Biochemist: The target is a lipoprotein from Gammaproteobacteria: MRPLTRLVPLALLLLAGCAGPLPQPDPQMAWVELRSAPANTLLAERLDGERLSDGRYFQVTPGRHVLEVRFQYELYGGSGGGGGGFGEPVQINCYQQVVYDGFEAGRRYRLEVRPQLRRALALLSDERGEVVARSNFQTSRCPPY

The starting binder is a 63-residue minibinder: GPPPLSPAEKQAREDELLLESFAAYRELDALRAAGVPESSAPSRYYTSQLERIDRELEALDAQ

Here is the predicted structure of the unmutated complex.
Amino acid sequence: MRPLTRLVPLALLLLAGCAGPLPQPDPQMAWVELRSAPANTLLAERLDGERLSDGRYFQVTPGRHVLEVRFQYELYGGSGGGGGGFGEPVQINCYQQVVYDGFEAGRRYRLEVRPQLRRALALLSDERGEVVARSNFQTSRCPPY
Amino acid sequence: GPPPLSPAEKQAREDELLLESFAAYRELDALRAAGVPESSAPSRYYTSQLERIDRELEALDAQ
Repeated sequence: MRPLTRLVPLALLLLAGCAGPLPQPDPQMAWVELRSAPANTLLAERLDGERLSDGRYFQVTPGRHVLEVRFQYELYGGSGGGGGGFGEPVQINCYQQVVYDGFEAGRRYRLEVRPQLRRALALLSDERGEVVARSNFQTSRCPPY
Repeated sequence: GPPPLSPAEKQAREDELLLESFAAYRELDALRAAGVPESSAPSRYYTSQLERIDRELEALDAQ
């Protein structure tokens, strides 16, 4: 006789998924949504030098903050060099900062990041679509590949 | 030839190029959403603008 030992608590494994809903915005804070092209990876990496555990957004107190993102995209062998020559893409991983001193409670902002040459350019806009901050091109750090 | 840009002028030019890059990307996104092929004349125009911006940023970096 064989004991029935195939009962696996499958429900716990489903809760490990990272595809859950975003938290509710705190009305005492500013919310910063992240935007990039679908083929790219864009993550909130650090806020004021402190590593974040949820890379899907920034949520910040009013005032001045330094937002650091990690941005990953692929180069194919024709766009400024450094690509894989046989159709193999090269992964470019960049860290980029945007500094803004005017975050307001209860407001939403959008941080859009796009590749340019082997760098990452970032643009921060408010709810009206007005640009309120941008990255410094010289501070983009994209370790070699 | 002309003198190199000052640090402030270089930063101002980099800021202009950043905004141009985002504008070109937005135009390409709109063309793609409208089903316009990437080989079309409008798409090639904005792609060539991104390539120009790359070269200008590279030249500023070498200065």

Where do they meet?

Structural biologist: Two binder helices lie against the target's strands and loops, mainly from E112 to L123 and R134 to Q138, where charged side chains surround the leucines L121 and L123. All structures here are computer models, so every outcome is a prediction, not a measurement. Each step is compared with the template, the best design so far.

Biochemist: What does R26M do, in the first helix?

Structural biologist: Computed binding goes down. R26 forms a salt bridge with target E112, which methionine cannot replace, and the variant has no reliable placement. The starting design remains the template.

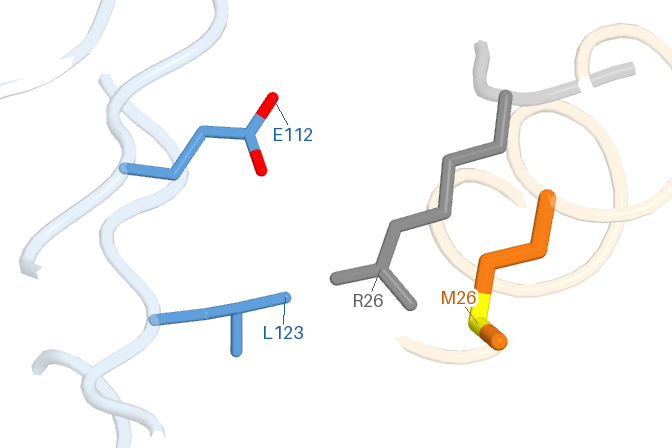
R26M near target E112 and L123, with the old side chain gray, the new one orange and target residues blue. In every panel, a dashed line is a polar contact in that particular model; a bond that most other predictions lack is treated as absent in the text.

Biochemist: And R26W?

Structural biologist: The modelled interaction gets stronger. Tryptophan trades the salt bridge for a hydrogen bond to target E112 and rests against target R35, S36 and A37. Binder Q11 and D15 lose contacts, but a broad ring with a hydrogen-bond donor seems to compensate. W26 enters the template.

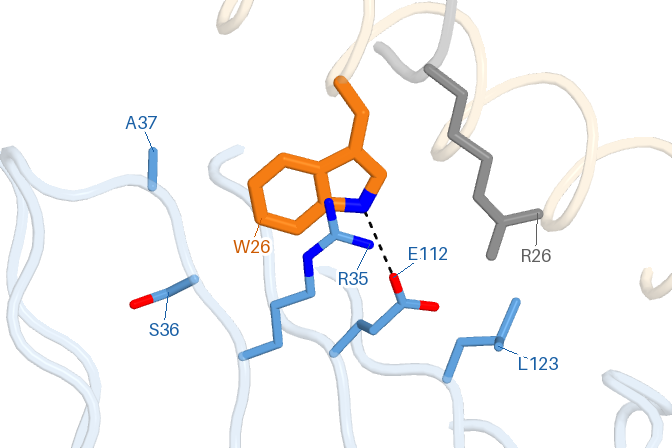
R26W with target R35, S36, A37, E112 and L123.

Biochemist: What about L18T, in the same helix?

Structural biologist: Computed binding goes up. Leucine touches target L121, L123 and R134, while threonine touches just the two leucines. The contacts don't explain the gain, though a smaller side chain may fit more easily. T18 is kept.

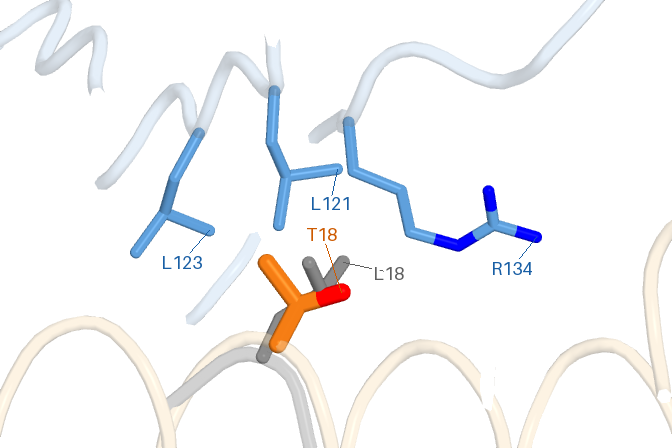
L18T with target L121, L123 and R134.

Biochemist: Suppose W26D comes with D61M, in the second helix?

Structural biologist: The modelled interaction weakens, and the template stands. Aspartate bridges to target R114, but gives up the ring's packing and puts negative charge beside target E112, probably a repulsion. M61 touches target F137, as D61 does. The binder also shifts, and neither substitution can be blamed alone.

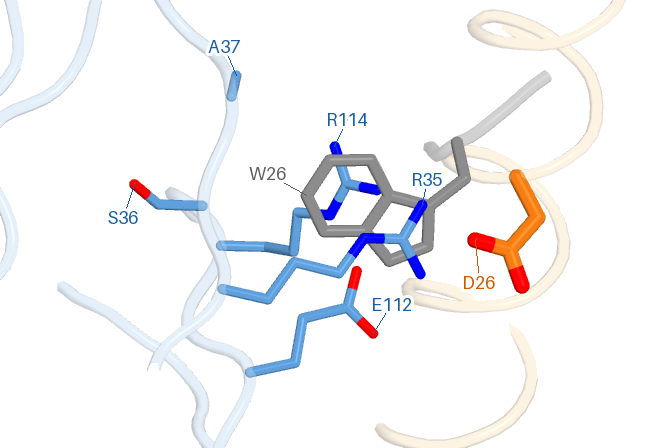
W26D with target R35, S36, A37, E112 and R114.

Biochemist: How about S21L with E51G?

Structural biologist: Together they raise computed binding, and both are kept. In the first helix, serine's hydrogen bond to target R114 gives way to leucine packing against target Q116 and L121. Position 51, in the second helix, has no lasting target contact either way. The binder shifts, moving its E14 from target R134 toward N136 and F137. The added nonpolar contact may help, but its share is unknown.

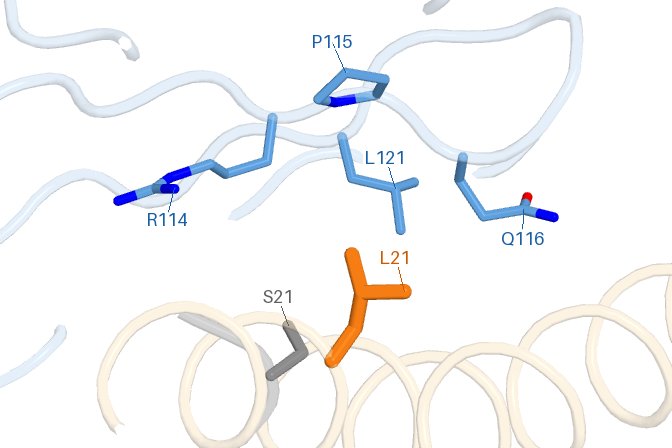
S21L with target R114, P115, Q116 and L121.

Biochemist: What happens with Q11E, E38P and D54N?

Structural biologist: The modelled interaction strengthens, and all three join the template. Q11 only grazes target N136, whereas E11 hydrogen-bonds through backbone to target R134. Binder position 38, in a loop, makes no persistent contact before or after. N54 keeps aspartate's hydrogen bond to target Q116 and its packing on L117. Binder E14 also regains a salt bridge with R134, which may matter, though no substitution is isolated.

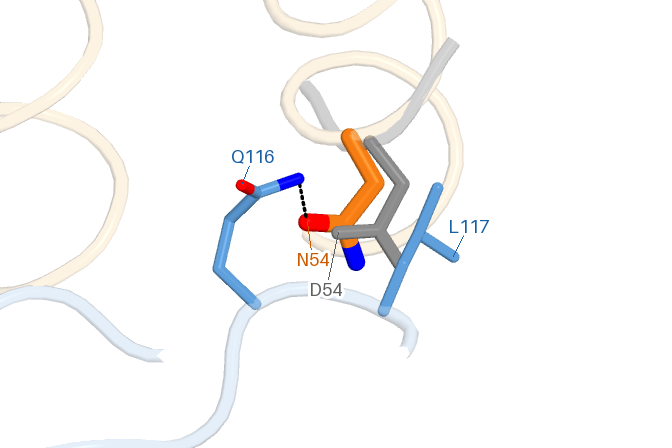
D54N with target Q116 and L117.

Biochemist: And Y25I, in the first helix?

Structural biologist: Computed binding falls sharply, so tyrosine stays. Y25 lies against target R114 and P115 and hydrogen-bonds to the P115 backbone. Isoleucine has neither ring nor hydroxyl, and the binder settles differently, with I25 against target V66, Q97, V99 and T139. Tyrosine probably helps hold the binder in position.

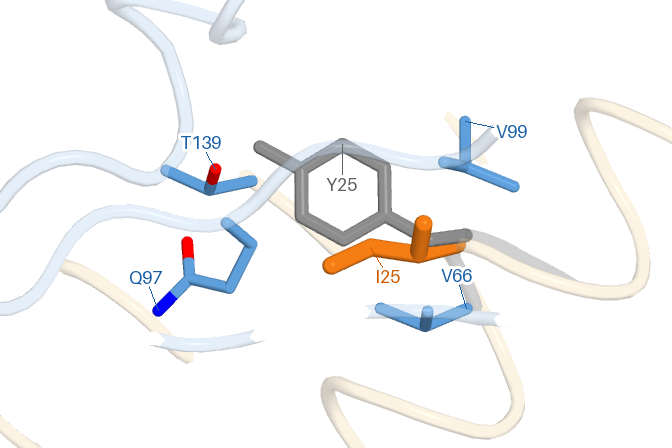
Y25I with target V66, Q97, V99 and T139, the earlier binder overlaid on the variant's pose.

Biochemist: What about L21F with E58I?

Structural biologist: The modelled interaction gets much weaker, with no trustworthy pose, and neither is kept. Phenylalanine may crowd leucine's place against target Q116 and L121. In the second helix, E58 touches target L117, hydrogen-bonds to Q116 and bridges to R119, and isoleucine can form neither polar link. Either change could be responsible.

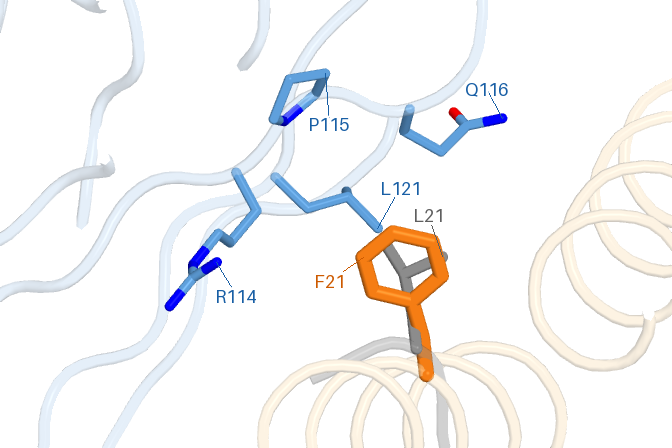
L21F overlaid on the template's pose, with target R114, P115, Q116 and L121.

Biochemist: How do Y25W and D61E fare?

Structural biologist: Computed binding drops steeply, so the template holds. Tryptophan still covers target R114 and P115 but lacks tyrosine's hydrogen bond to the backbone. E61 keeps aspartate's salt bridge to target R119 and contact with F137. However, binder N54 and E58 lose their hydrogen bonds to target Q116, and E58 its salt bridge. These polar links may need precise geometry, which either substitution could disturb.

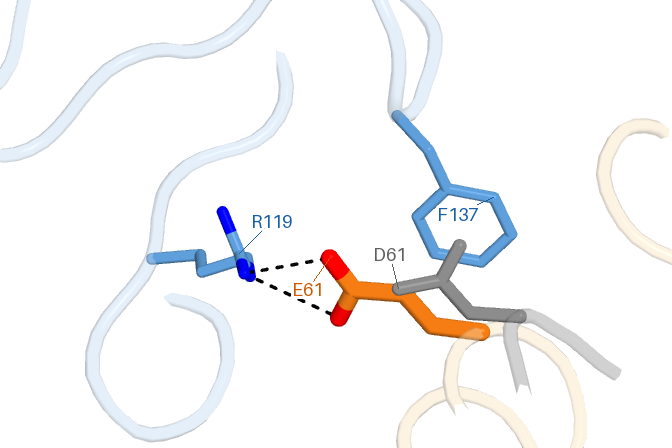
D61E with target R119 and F137.

Biochemist: What does W26H do?

Structural biologist: The modelled interaction is about the same, and W26 stays. Histidine keeps the hydrogen bond and packing with target E112, but loses the contact tryptophan now makes with target L123. That suggests bonding to E112 matters more than ring size.

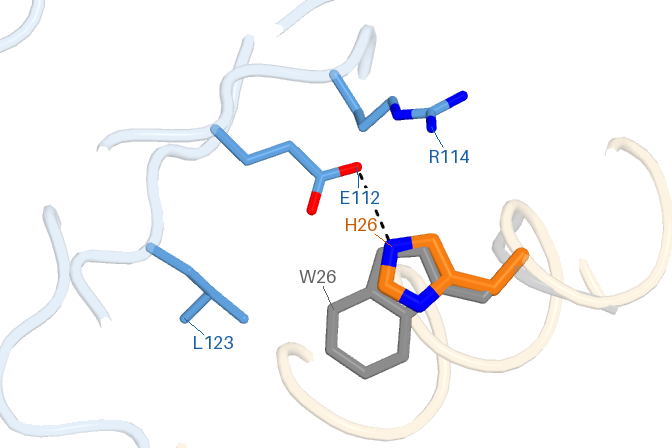
W26H with target E112, R114 and L123.

Biochemist: And E11D?

Structural biologist: Computed binding is essentially unchanged, so E11 remains. Aspartate preserves the backbone hydrogen bond with target R134 and adds a salt bridge to it. Binder E14 and D15 already pair with that arginine, so another acid may add little.

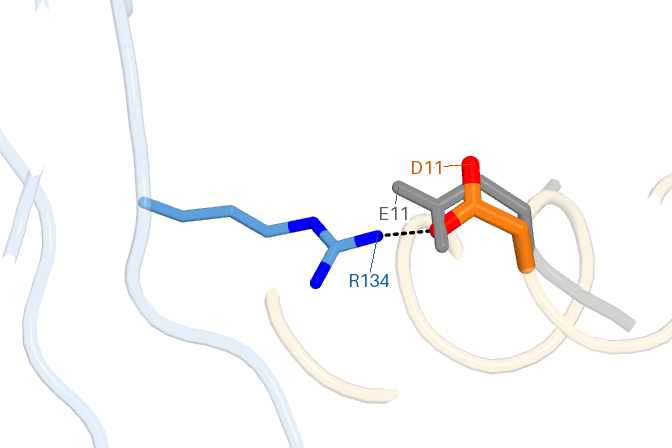
E11D with target R134.

Biochemist: What if E11D comes with T18Y and Y25E?

Structural biologist: The modelled interaction becomes far weaker, no convincing placement emerges, and none is kept. E11D is neutral alone, which points to the other two. Tyrosine may be too bulky where T18 meets target L121 and R134, while glutamate removes the ring lying on target R114 and P115.

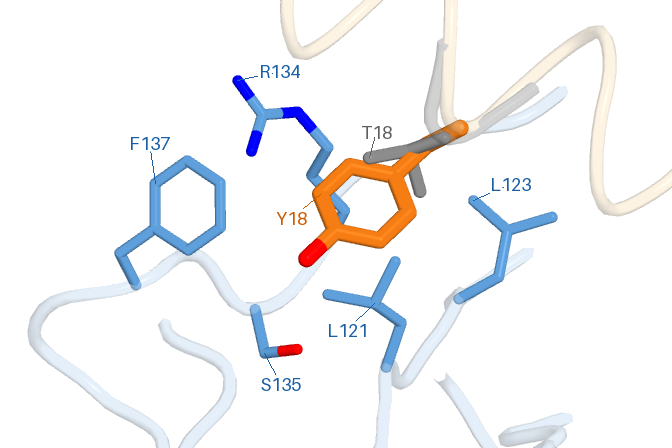
T18Y overlaid on the template's pose, with target L121, L123, R134, S135 and F137.

Biochemist: How about E58K with D61V?

Structural biologist: Computed binding goes down, and both acids stay. Each forms a salt bridge with target R119, and both bridges disappear. Lysine also loses the hydrogen bond to target Q116 and only brushes L117 and F137, while valine sits against target F137 and Q138. Nonpolar contact apparently cannot make up for the lost polar links.

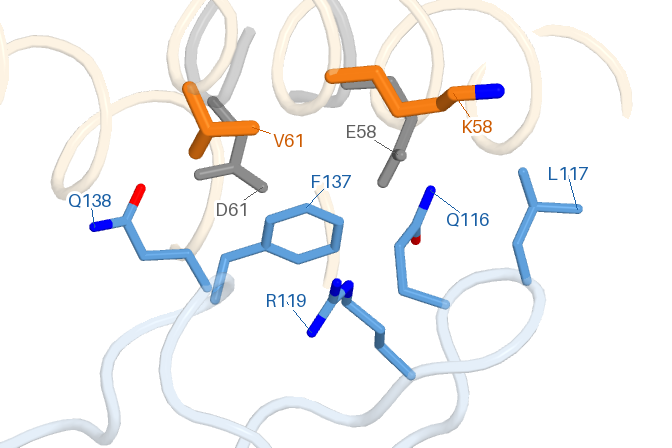
E58K and D61V with target Q116, L117, R119, F137 and Q138.

Biochemist: And F22M, in the first helix?

Structural biologist: The modelled interaction weakens greatly, so F22 stays. Its ring nestles among target E112, R114, L121, A122 and L123. With methionine the binder finds no dependable pose, suggesting that a flexible nonpolar chain cannot replace a flat, rigid ring here.

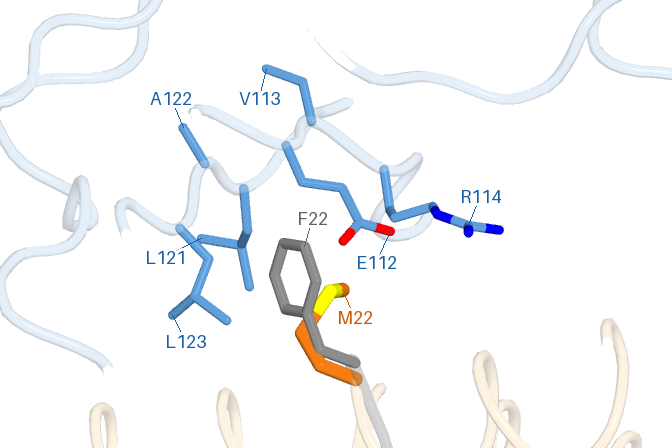
F22M overlaid on the template's pose, with target E112, V113, R114, L121, A122 and L123.

Biochemist: What about D15E?

Structural biologist: Computed binding holds roughly steady, and the template keeps D15. Glutamate still touches target R134 but loses aspartate's salt bridge, so that bridge seems dispensable.

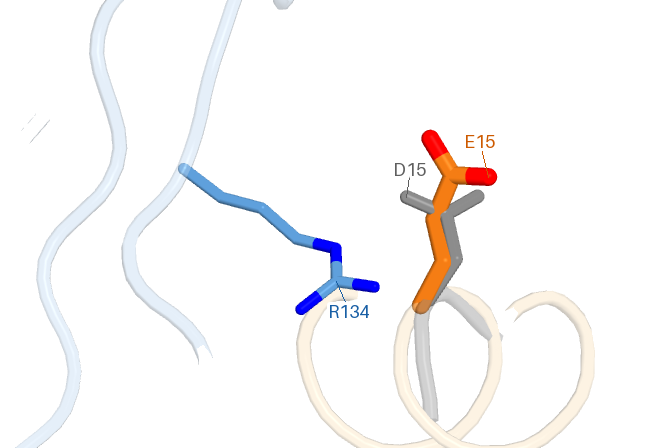
D15E with target R134.

Biochemist: And T18L?

Structural biologist: The modelled interaction gets weaker, so threonine stays. Leucine adds target L123 to threonine's contacts with L121 and R134. Yet binder E14, L19 and L21 lose packing against target R134, V131 and L121, respectively. As with the earlier reverse substitution, the smaller residue does better, perhaps by letting its neighbors settle.

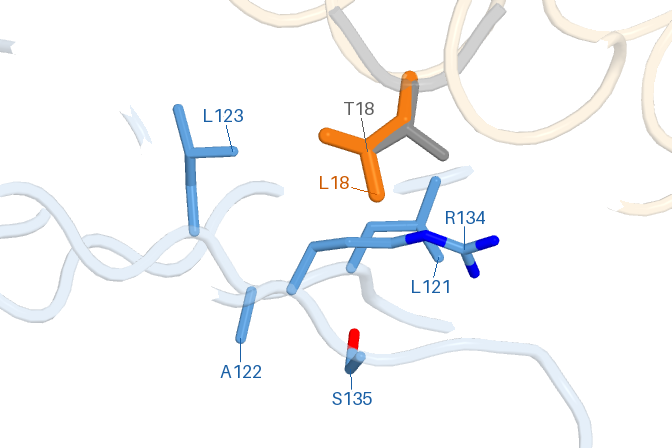
T18L with target L121, A122, L123, R134 and S135.

Biochemist: Which design comes out best?

Structural biologist: The one carrying Q11E, L18T, S21L, R26W, E38P, E51G and D54N. Its computed binding is far stronger than the starting design's, and its interface is confidently modelled.

Its sequence is: GPPPLSPAEKEAREDELTLELFAAYWELDALRAAGVPPSSAPSRYYTSQLGRINRELEALDAQ

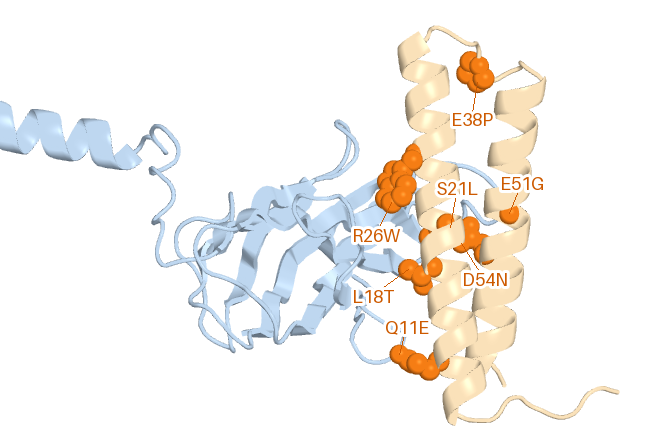
The final complex, with the target pale blue, the binder pale orange and side chains that differ from the start as orange spheres.

Biochemist: So what does this target want from a binder?

Structural biologist: The predictions favor a core of F22, among target R114, L121 and L123, and Y25, bonded to the target's P115 backbone. They prefer a small threonine to leucine at binder position 18, and a hydrogen-bonding ring, tryptophan or histidine, at 26 facing target E112. Less certainly, since these changed in combinations, they favor leucine at 21 and acids at 58 and 61 facing target R119. Near target R134, either acid serves at binder positions 11 and 15. They argue against losing the ring at 22, replacing Y25 or putting methionine at 26, and probably against bulky aromatics at 18 and 21 or negative charge beside target E112.